User: The target is a response regulator from Pedobacter, possibly a single domain of it: MMEKRILVVDNDDEMGDLFKEIFNDGSYTIFFHEETDDVFELIKAHDPHVIVLDYNLNGTNGGELCRQIKQNSEVSDIPVILFSGFPKAIYAAENYGYDAFIEKPFDIDEIKETIDTQIDRSTL

The starting design is a 65-residue minibinder: MSEIVRRVVRKIEKYFSPRLAEESIRELRENGLDPERFMKYLERDGSIRSRGLLFLIRRVQRELQ

Modelled complex:
């Protein structure tokens, strides 16, 4: 059985605990960080199948982190889900390159389905 | 309305979409606005939503200790 690795960067540590609880069936591992100075270090350390990025991070922009990931050919095919308290339309003019978008507050079934779909697409 | 219930509703509204929050709050009401009774219902249900709700309720209980 292959464990699905989810990297979550979100400044709300309760969100991290909630993710661990809802994905607590032995099929997933959640790597949670409140912030990062270097998202590539996190990717190297955890080898994630999918990355979930809060847009509003302390002193940084999760959309910009997504753009950095997508511009680096070594990691650009890792799916990135942008997670935001603002509607998707707010970001329509930006080319962040995210693979999916989930609005906060979220639907638990939606986030699980989105994560599973993105992992399945990337592993074929 | 008890302080536990008030805080549970706020947690539900913070993390769950309006649709899911409305459903969850309706189910809490159907359980008499009683967190212990609602937790027993959620434990029997076993869904991913129910696990999320149990986490939120237990978090509120810990905060009020």
């Amino acid at each position: 059985m292959m464990e699905k690795r989810i990297l979550v960067v979100d400044n709300d540590d309760e969100m991290g605990d909630l993710f661990k609880e809802i994905f607590n069936d032995g099929s997933y591992t959640i790597f949670f960080h409140e912030e990062t100075d270097d998202v590539f270090e996190l990717i190297k350390a955890h080898d994630p199948h999918v990355i979930v990025l809060d847009y509003n991070l302390n002193g940084t922009n999760g959309g910009e982190l997504c753009r950095q990931i997508k511009q680096n050919s070594e990691v650009s095919d890792i799916p990135v889900i942008l997670f935001s308290g603002f509607p998707k339309a707010i970001y329509a003019a930006e080319n962040y390159g995210y693979d999916a978008f989930i609005e906060k507050p979220f639907d638990i079934d939606e986030i699980k389905e989105t994560i599973d779909t993105q992992i399945d697409r990337s592993t074929l | 309305m008890s302080e536990i219930v008030r805080r549970v509703v706020r947690k539900i509204e913070k993390y769950f979409s309006p649709r899911l929050a409305e459903e969850s709050i309706r189910e809490l009401r159907e359980n008499g606005l009683d967190p212990e009774r609602f937790m027993k219902y959620l434990e029997r249900d076993g869904s991913i939503r129910s696990r999320g709700l149990l986490f939120l309720i237990r978090r509120v209980q810990r905060e009020l200790q």

What is the site like?

Model: The target offers a hydrophobic patch, including Leu18, Ile22, Phe106 and Ile108, bordered by acidic residues such as Asp12, Glu14, Asp17 and Asp107. The binder meets it with helix 1, the following loop, the start of helix 2, and helix 4. All structures and outcomes here come from computation, with nothing measured. Each variant is compared with the parent sequence, meaning the best design so far.

User: True or false: with binder leucine 20 changed to asparagine, the design binds less well than the parent sequence.

Model: True, it is predicted to bind less well, so Leu20 stays. This helix 2 leucine rests against target Ile108, whereas the variant cannot be placed reliably. A polar amide is probably a poor partner for that hydrocarbon side chain.

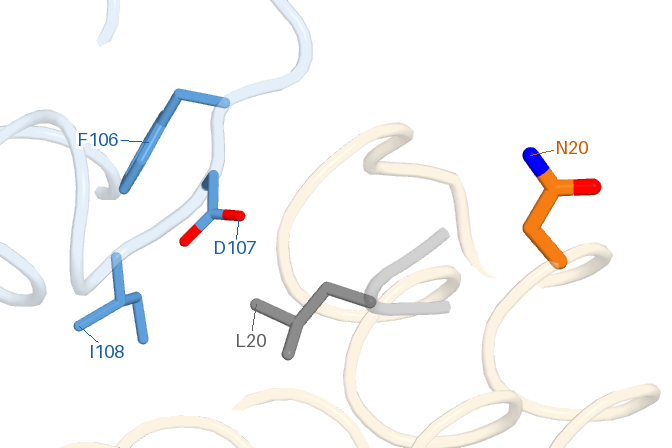
Leucine 20 to asparagine, overlaid on the parent pose near target Phe106, Asp107 and Ile108, with the old side chain gray, the new orange and target residues blue. Throughout, dashed lines are the polar contacts of just the one model drawn; the text goes by what most predictions agree on, which may be fewer bonds.

User: Tell me whether lysine 11 to methionine improves affinity.

Model: No, predicted affinity drops sharply. Binder Lys11, in helix 1, lies against target Glu14 and forms a salt bridge with it. With methionine, no dependable complex emerges. It has similar reach but no charge, which suggests that the ion pair matters. Lys11 is kept.

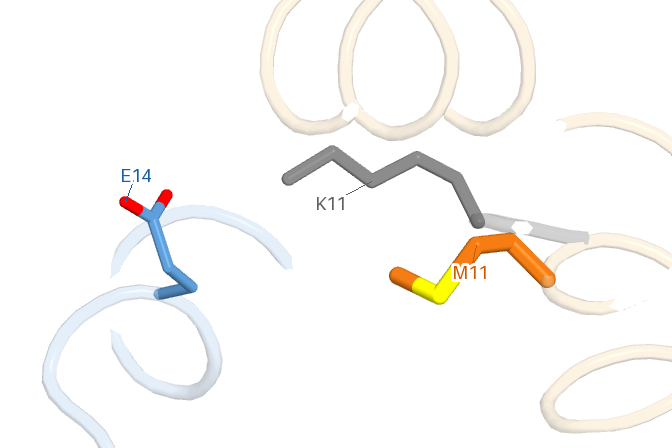
Lysine 11 to methionine, beside target Glu14.

User: How does glycine 52 to arginine change affinity?

Model: It is expected to lower it greatly, so Gly52 remains. This helix 4 glycine just grazes target Leu18 and Ile22, and the variant's placement is uncertain. Arginine probably forces bulk and charge into a tight hydrophobic space.

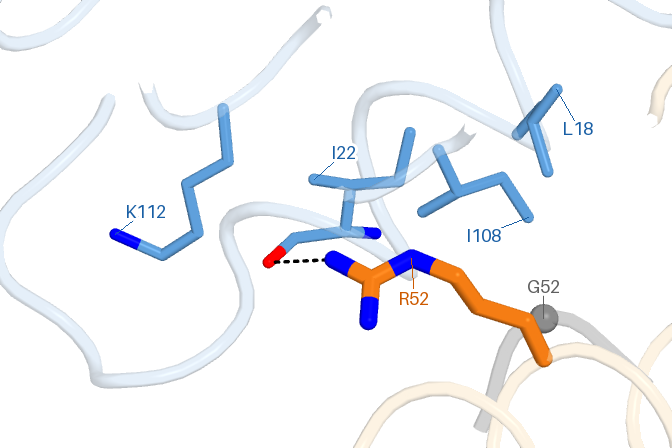
Glycine 52 to arginine, with target Leu18, Ile22, Ile108 and Lys112.

User: Judge the arginine 49 to leucine variant: does binding drop?

Model: No, predicted binding climbs substantially. In binder helix 4, Arg49 only brushes target Ile108, while leucine settles against it. Binder Phe16 also gains contact with target Leu18 and Phe106, and binder Arg19 forms a salt bridge with target Asp109, though binder Arg51 loses its hydrogen bond to the target's Ile22 backbone. A nonpolar side chain plausibly seats the binder better on the patch. Leu49 joins the parent sequence.

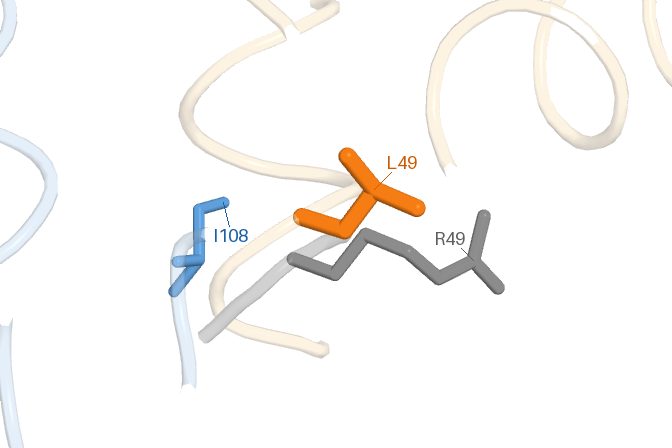
Arginine 49 to leucine, beside target Ile108.

User: True or false: glutamate 43 to arginine weakens binding.

Model: True, modelled binding is weaker, and Glu43 stays. Neither side chain makes lasting contact with the target from this spot in binder helix 3, so the contacts do not explain the loss.

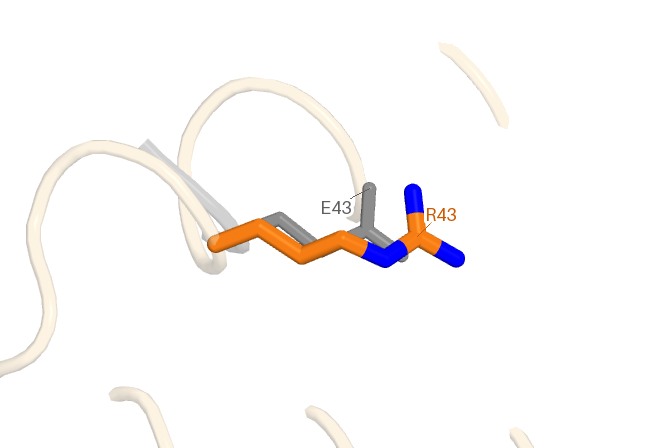
Glutamate 43 to arginine, with no target residue near enough to draw.

User: Does lysine 14 to threonine improve affinity?

Model: No, computed affinity falls steeply. Binder Lys14, in helix 1, forms a salt bridge with target Asp12, while threonine merely skims target Pro105. Binder Arg51 regains its hydrogen bond to the target's Ile22 backbone, but that apparently cannot replace a charge pair at the acidic rim. Lys14 is retained.

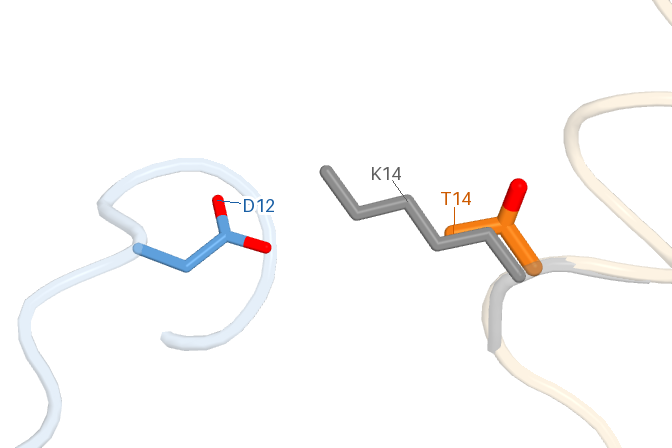
Lysine 14 to threonine, beside target Asp12.

User: What does glutamate 13 to arginine do to affinity?

Model: It lowers predicted affinity a great deal, so Glu13 stays. This helix 1 residue hardly meets target Pro105, yet the variant has no trustworthy docked arrangement. So faint a contact leaves the result unexplained, but added positive charge evidently need not help against an acidic site.

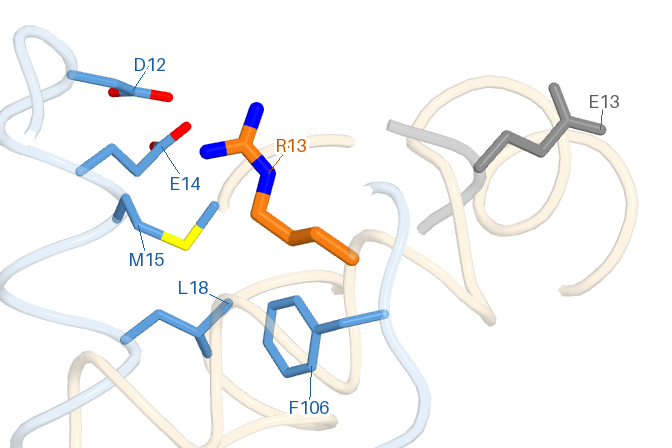
Glutamate 13 to arginine, overlaid on the parent pose with target Asp12, Glu14, Met15, Leu18 and Phe106.

User: Judge lysine 11 to tyrosine: does binding drop?

Model: Yes, predicted binding drops heavily, and the binder's position becomes uncertain. Like methionine, tyrosine offers packing surface but cannot replace the salt bridge to target Glu14. Both results point to a need for positive charge here, and Lys11 remains.

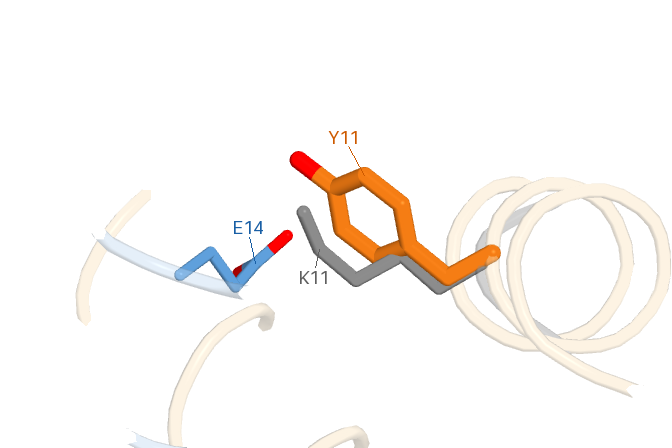
Lysine 11 to tyrosine, overlaid on the parent pose beside target Glu14.

User: True or false: with tyrosine 15 to valine, the binder no longer binds as well.

Model: True, it is predicted to bind far less well. Binder Tyr15, in helix 1, lies against target Asp12, Glu14, Met15 and Leu18 and hydrogen bonds to the two acids, while its backbone pairs with that of target Phe106. The variant yields no reliable complex, probably because valine lacks both the ring's reach and the hydroxyl. Tyr15 stays.

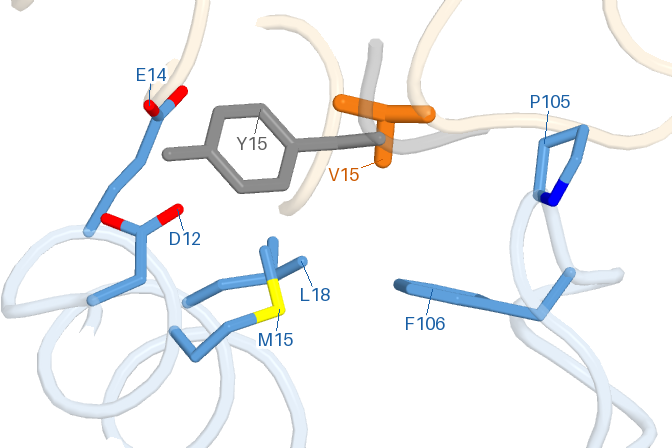
Tyrosine 15 to valine, among target Asp12, Glu14, Met15, Leu18 and Phe106.

User: Tell me whether serine 17 to valine improves affinity.

Model: No, expected affinity is much lower, so Ser17 is kept. This binder loop residue shares a backbone hydrogen bond with target Phe106 and sits against target Asp107. The variant cannot be docked with confidence. A branched, nonpolar side chain may crowd the aspartate or disturb the backbone pairing.

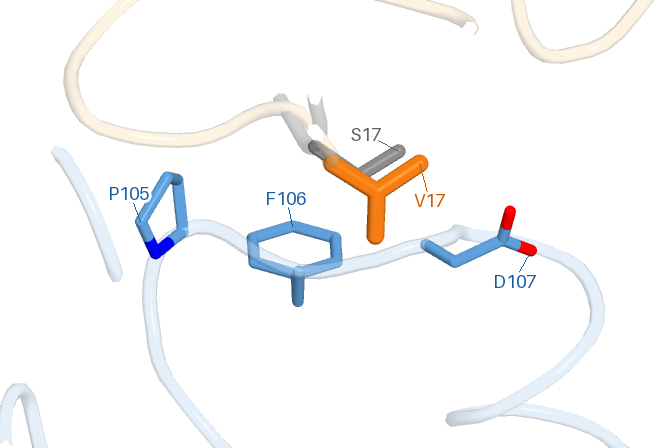
Serine 17 to valine, overlaid on the parent pose near target Pro105, Phe106 and Asp107.

User: How does isoleucine 48 to methionine change affinity?

Model: It is predicted to raise it considerably. In binder helix 4, Ile48 contacts target Ile22, Ile108 and Lys112. Methionine keeps these and also reaches target Phe23. Binder Phe16 now meets target Ile22, and binder Arg51 hydrogen bonds to the backbone of target Glu21 and Ile22. The longer, more flexible side chain seems to fit deeper into the patch. Met48 joins Leu49 in the parent sequence.

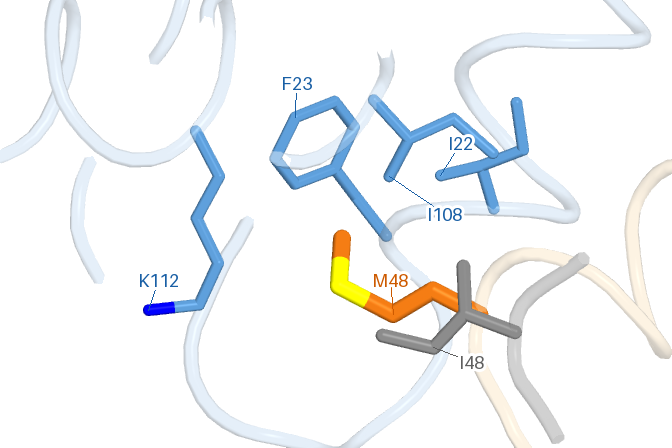
Isoleucine 48 to methionine, with target Ile22, Phe23, Ile108 and Lys112.

User: Judge the phenylalanine 16 to valine variant: does binding drop?

Model: Yes, modelled binding drops sharply. From the binder's loop, Phe16 covers target Leu18, Ile22, Phe106 and Ile108, whereas valine only grazes target Pro105 and Phe106. Binder Leu49 also loses contact with target Ile108, as does binder Leu56 with target Leu18. The large ring appears to anchor the surrounding packing, and it stays.

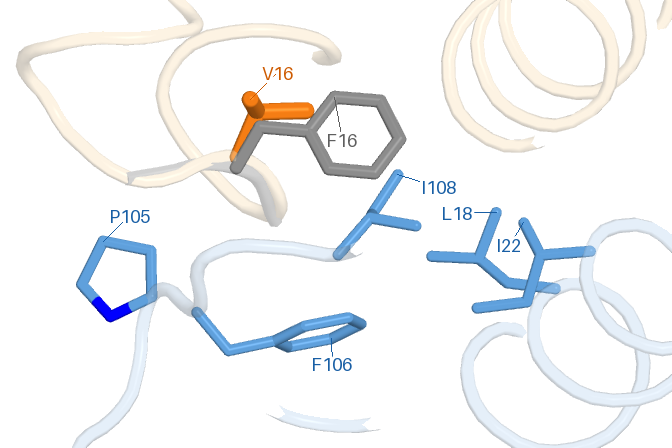
Phenylalanine 16 to valine, among target Leu18, Ile22, Pro105, Phe106 and Ile108.

User: True or false: arginine 59 to lysine weakens binding.

Model: False, it is predicted to bind about as well. From binder helix 4, either side chain rests on target Glu14 and forms a salt bridge with it, which likely makes them interchangeable. The parent sequence keeps Arg59.

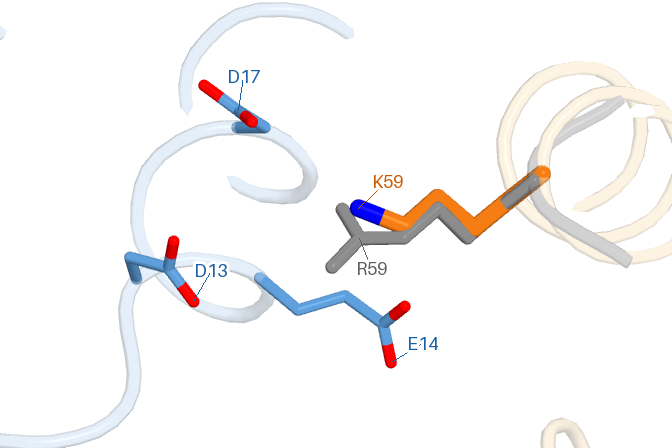
Arginine 59 to lysine, near target Asp13, Glu14 and Asp17.

User: Does arginine 59 to asparagine improve affinity?

Model: No, computed affinity is roughly steady, and Arg59 stays. A hydrogen bond to target Glu14 replaces the salt bridge and packing. A polar contact seems sufficient here, with or without charge.

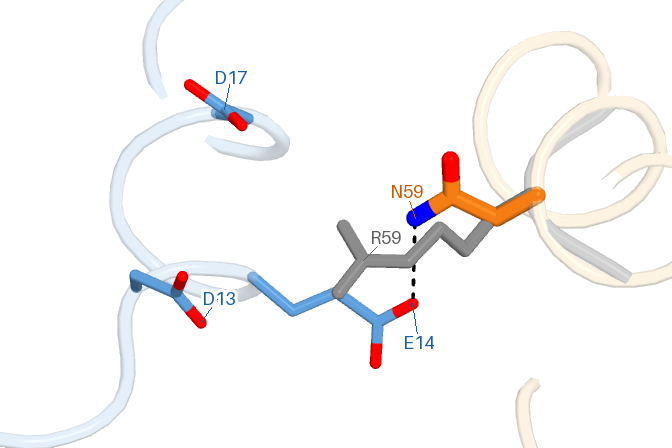
Arginine 59 to asparagine, near target Asp13, Glu14 and Asp17.

User: How does phenylalanine 55 to arginine affect affinity?

Model: It is expected to lower it greatly. Binder Phe55, in helix 4, spreads across target Glu14, Asp17, Leu18 and Glu21. Despite those acids, the arginine variant finds no convincing placement. The ring probably serves to cover the leucine and the acids' carbon stems, and it is retained.

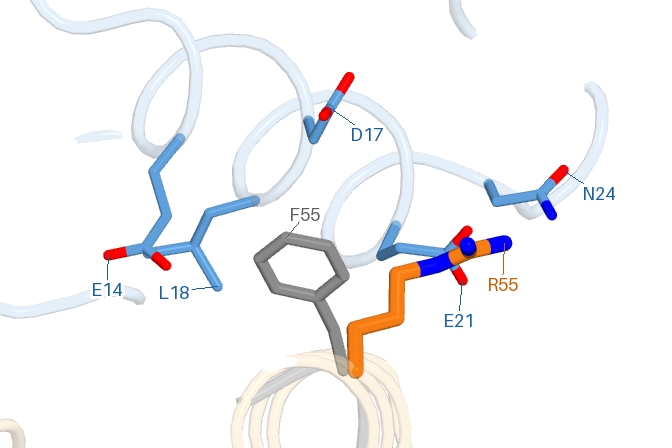
Phenylalanine 55 to arginine, overlaid on the parent pose with target Glu14, Asp17, Leu18 and Glu21.

User: Judge arginine 51 to histidine: does binding drop?

Model: No, predicted binding holds about steady. Binder Arg51, in helix 4, hydrogen bonds to the backbone of target Glu21 and Ile22, while histidine only brushes target Glu21 and Asn24. Those bonds apparently add little, perhaps because water can satisfy the same groups. Arg51 remains.

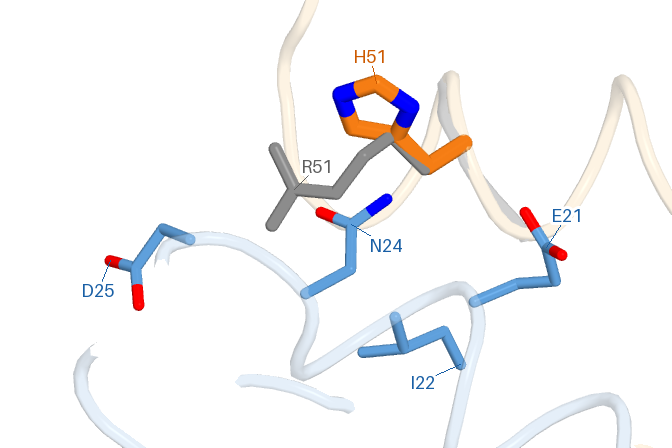
Arginine 51 to histidine, near target Glu21, Ile22, Asn24 and Asp25.

User: True or false: with phenylalanine 55 to isoleucine, the design binds less well.

Model: True, predicted binding is far weaker, so Phe55 stays. Isoleucine still contacts target Asp17, Leu18 and Glu21 but misses Glu14. Binder Arg51, Leu56 and Arg59 gain contacts with target Glu21, Glu14 and Asp13, respectively. However, binder Phe16 loses target Leu18 and Ile22, and binder Met48 loses target Phe23. Together with the arginine result, this suggests that the ring's shape keeps the binder seated on the hydrophobic patch.

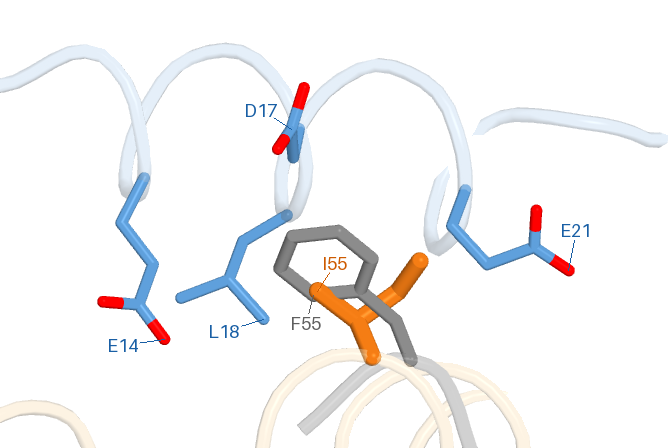
Phenylalanine 55 to isoleucine, with target Glu14, Asp17, Leu18 and Glu21.

User: Tell me whether arginine 26 to glutamate improves affinity.

Model: No, predicted affinity is about the same. Neither residue at this position in binder helix 2 holds a contact with the target, which may be why the charge reversal is tolerated. Arg26 stays.

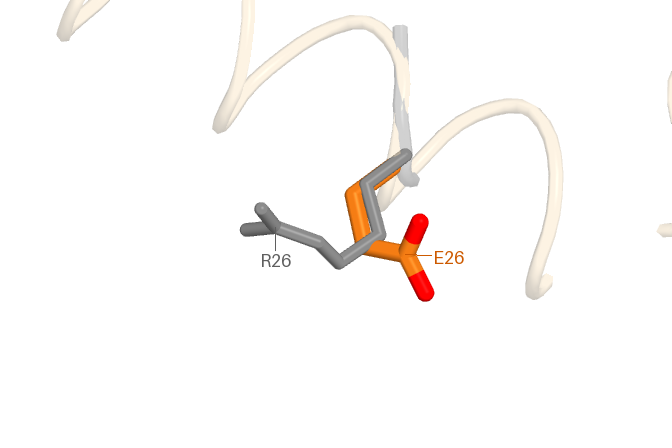
Arginine 26 to glutamate, with no target residue near enough to draw.

User: Which design is best overall?

Model: The one carrying two mutations, arginine 49 to leucine and isoleucine 48 to methionine. It has a confidently modelled interface and is predicted to bind far better than the start: MSEIVRRVVRKIEKYFSPRLAEESIRELRENGLDPERFMKYLERDGSMLSRGLLFLIRRVQRELQ

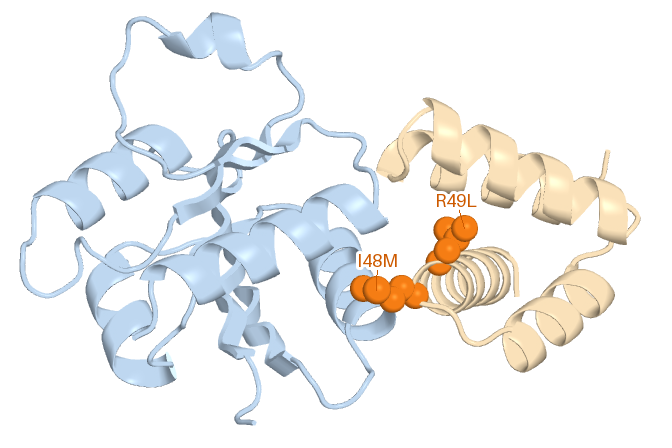
The whole final complex, with the target pale blue, the binder pale orange and side chains that differ from the start as orange spheres.

User: What does this target want from a binder?

Model: The predictions favor a well-filled hydrophobic center. That means aromatic rings at binder positions 16 and 55, a flexible methionine at 48 reaching target Phe23, and leucines at 20 and 49 against target Ile108. Around it, they favor binder Lys11 and Lys14 paired with target Glu14 and Asp12, binder Tyr15 both packing and hydrogen bonding, and small residues at binder positions 17 and 52. Binder positions 26, 51 and 59 tolerate the polar replacements tried.

They argue against shrinking the aromatic rings, neutralizing either lysine, or putting polar or charged groups onto the hydrophobic patch. They also discourage adding arginine simply because the site is acidic, since positive charge appears useful where it meets a specific partner.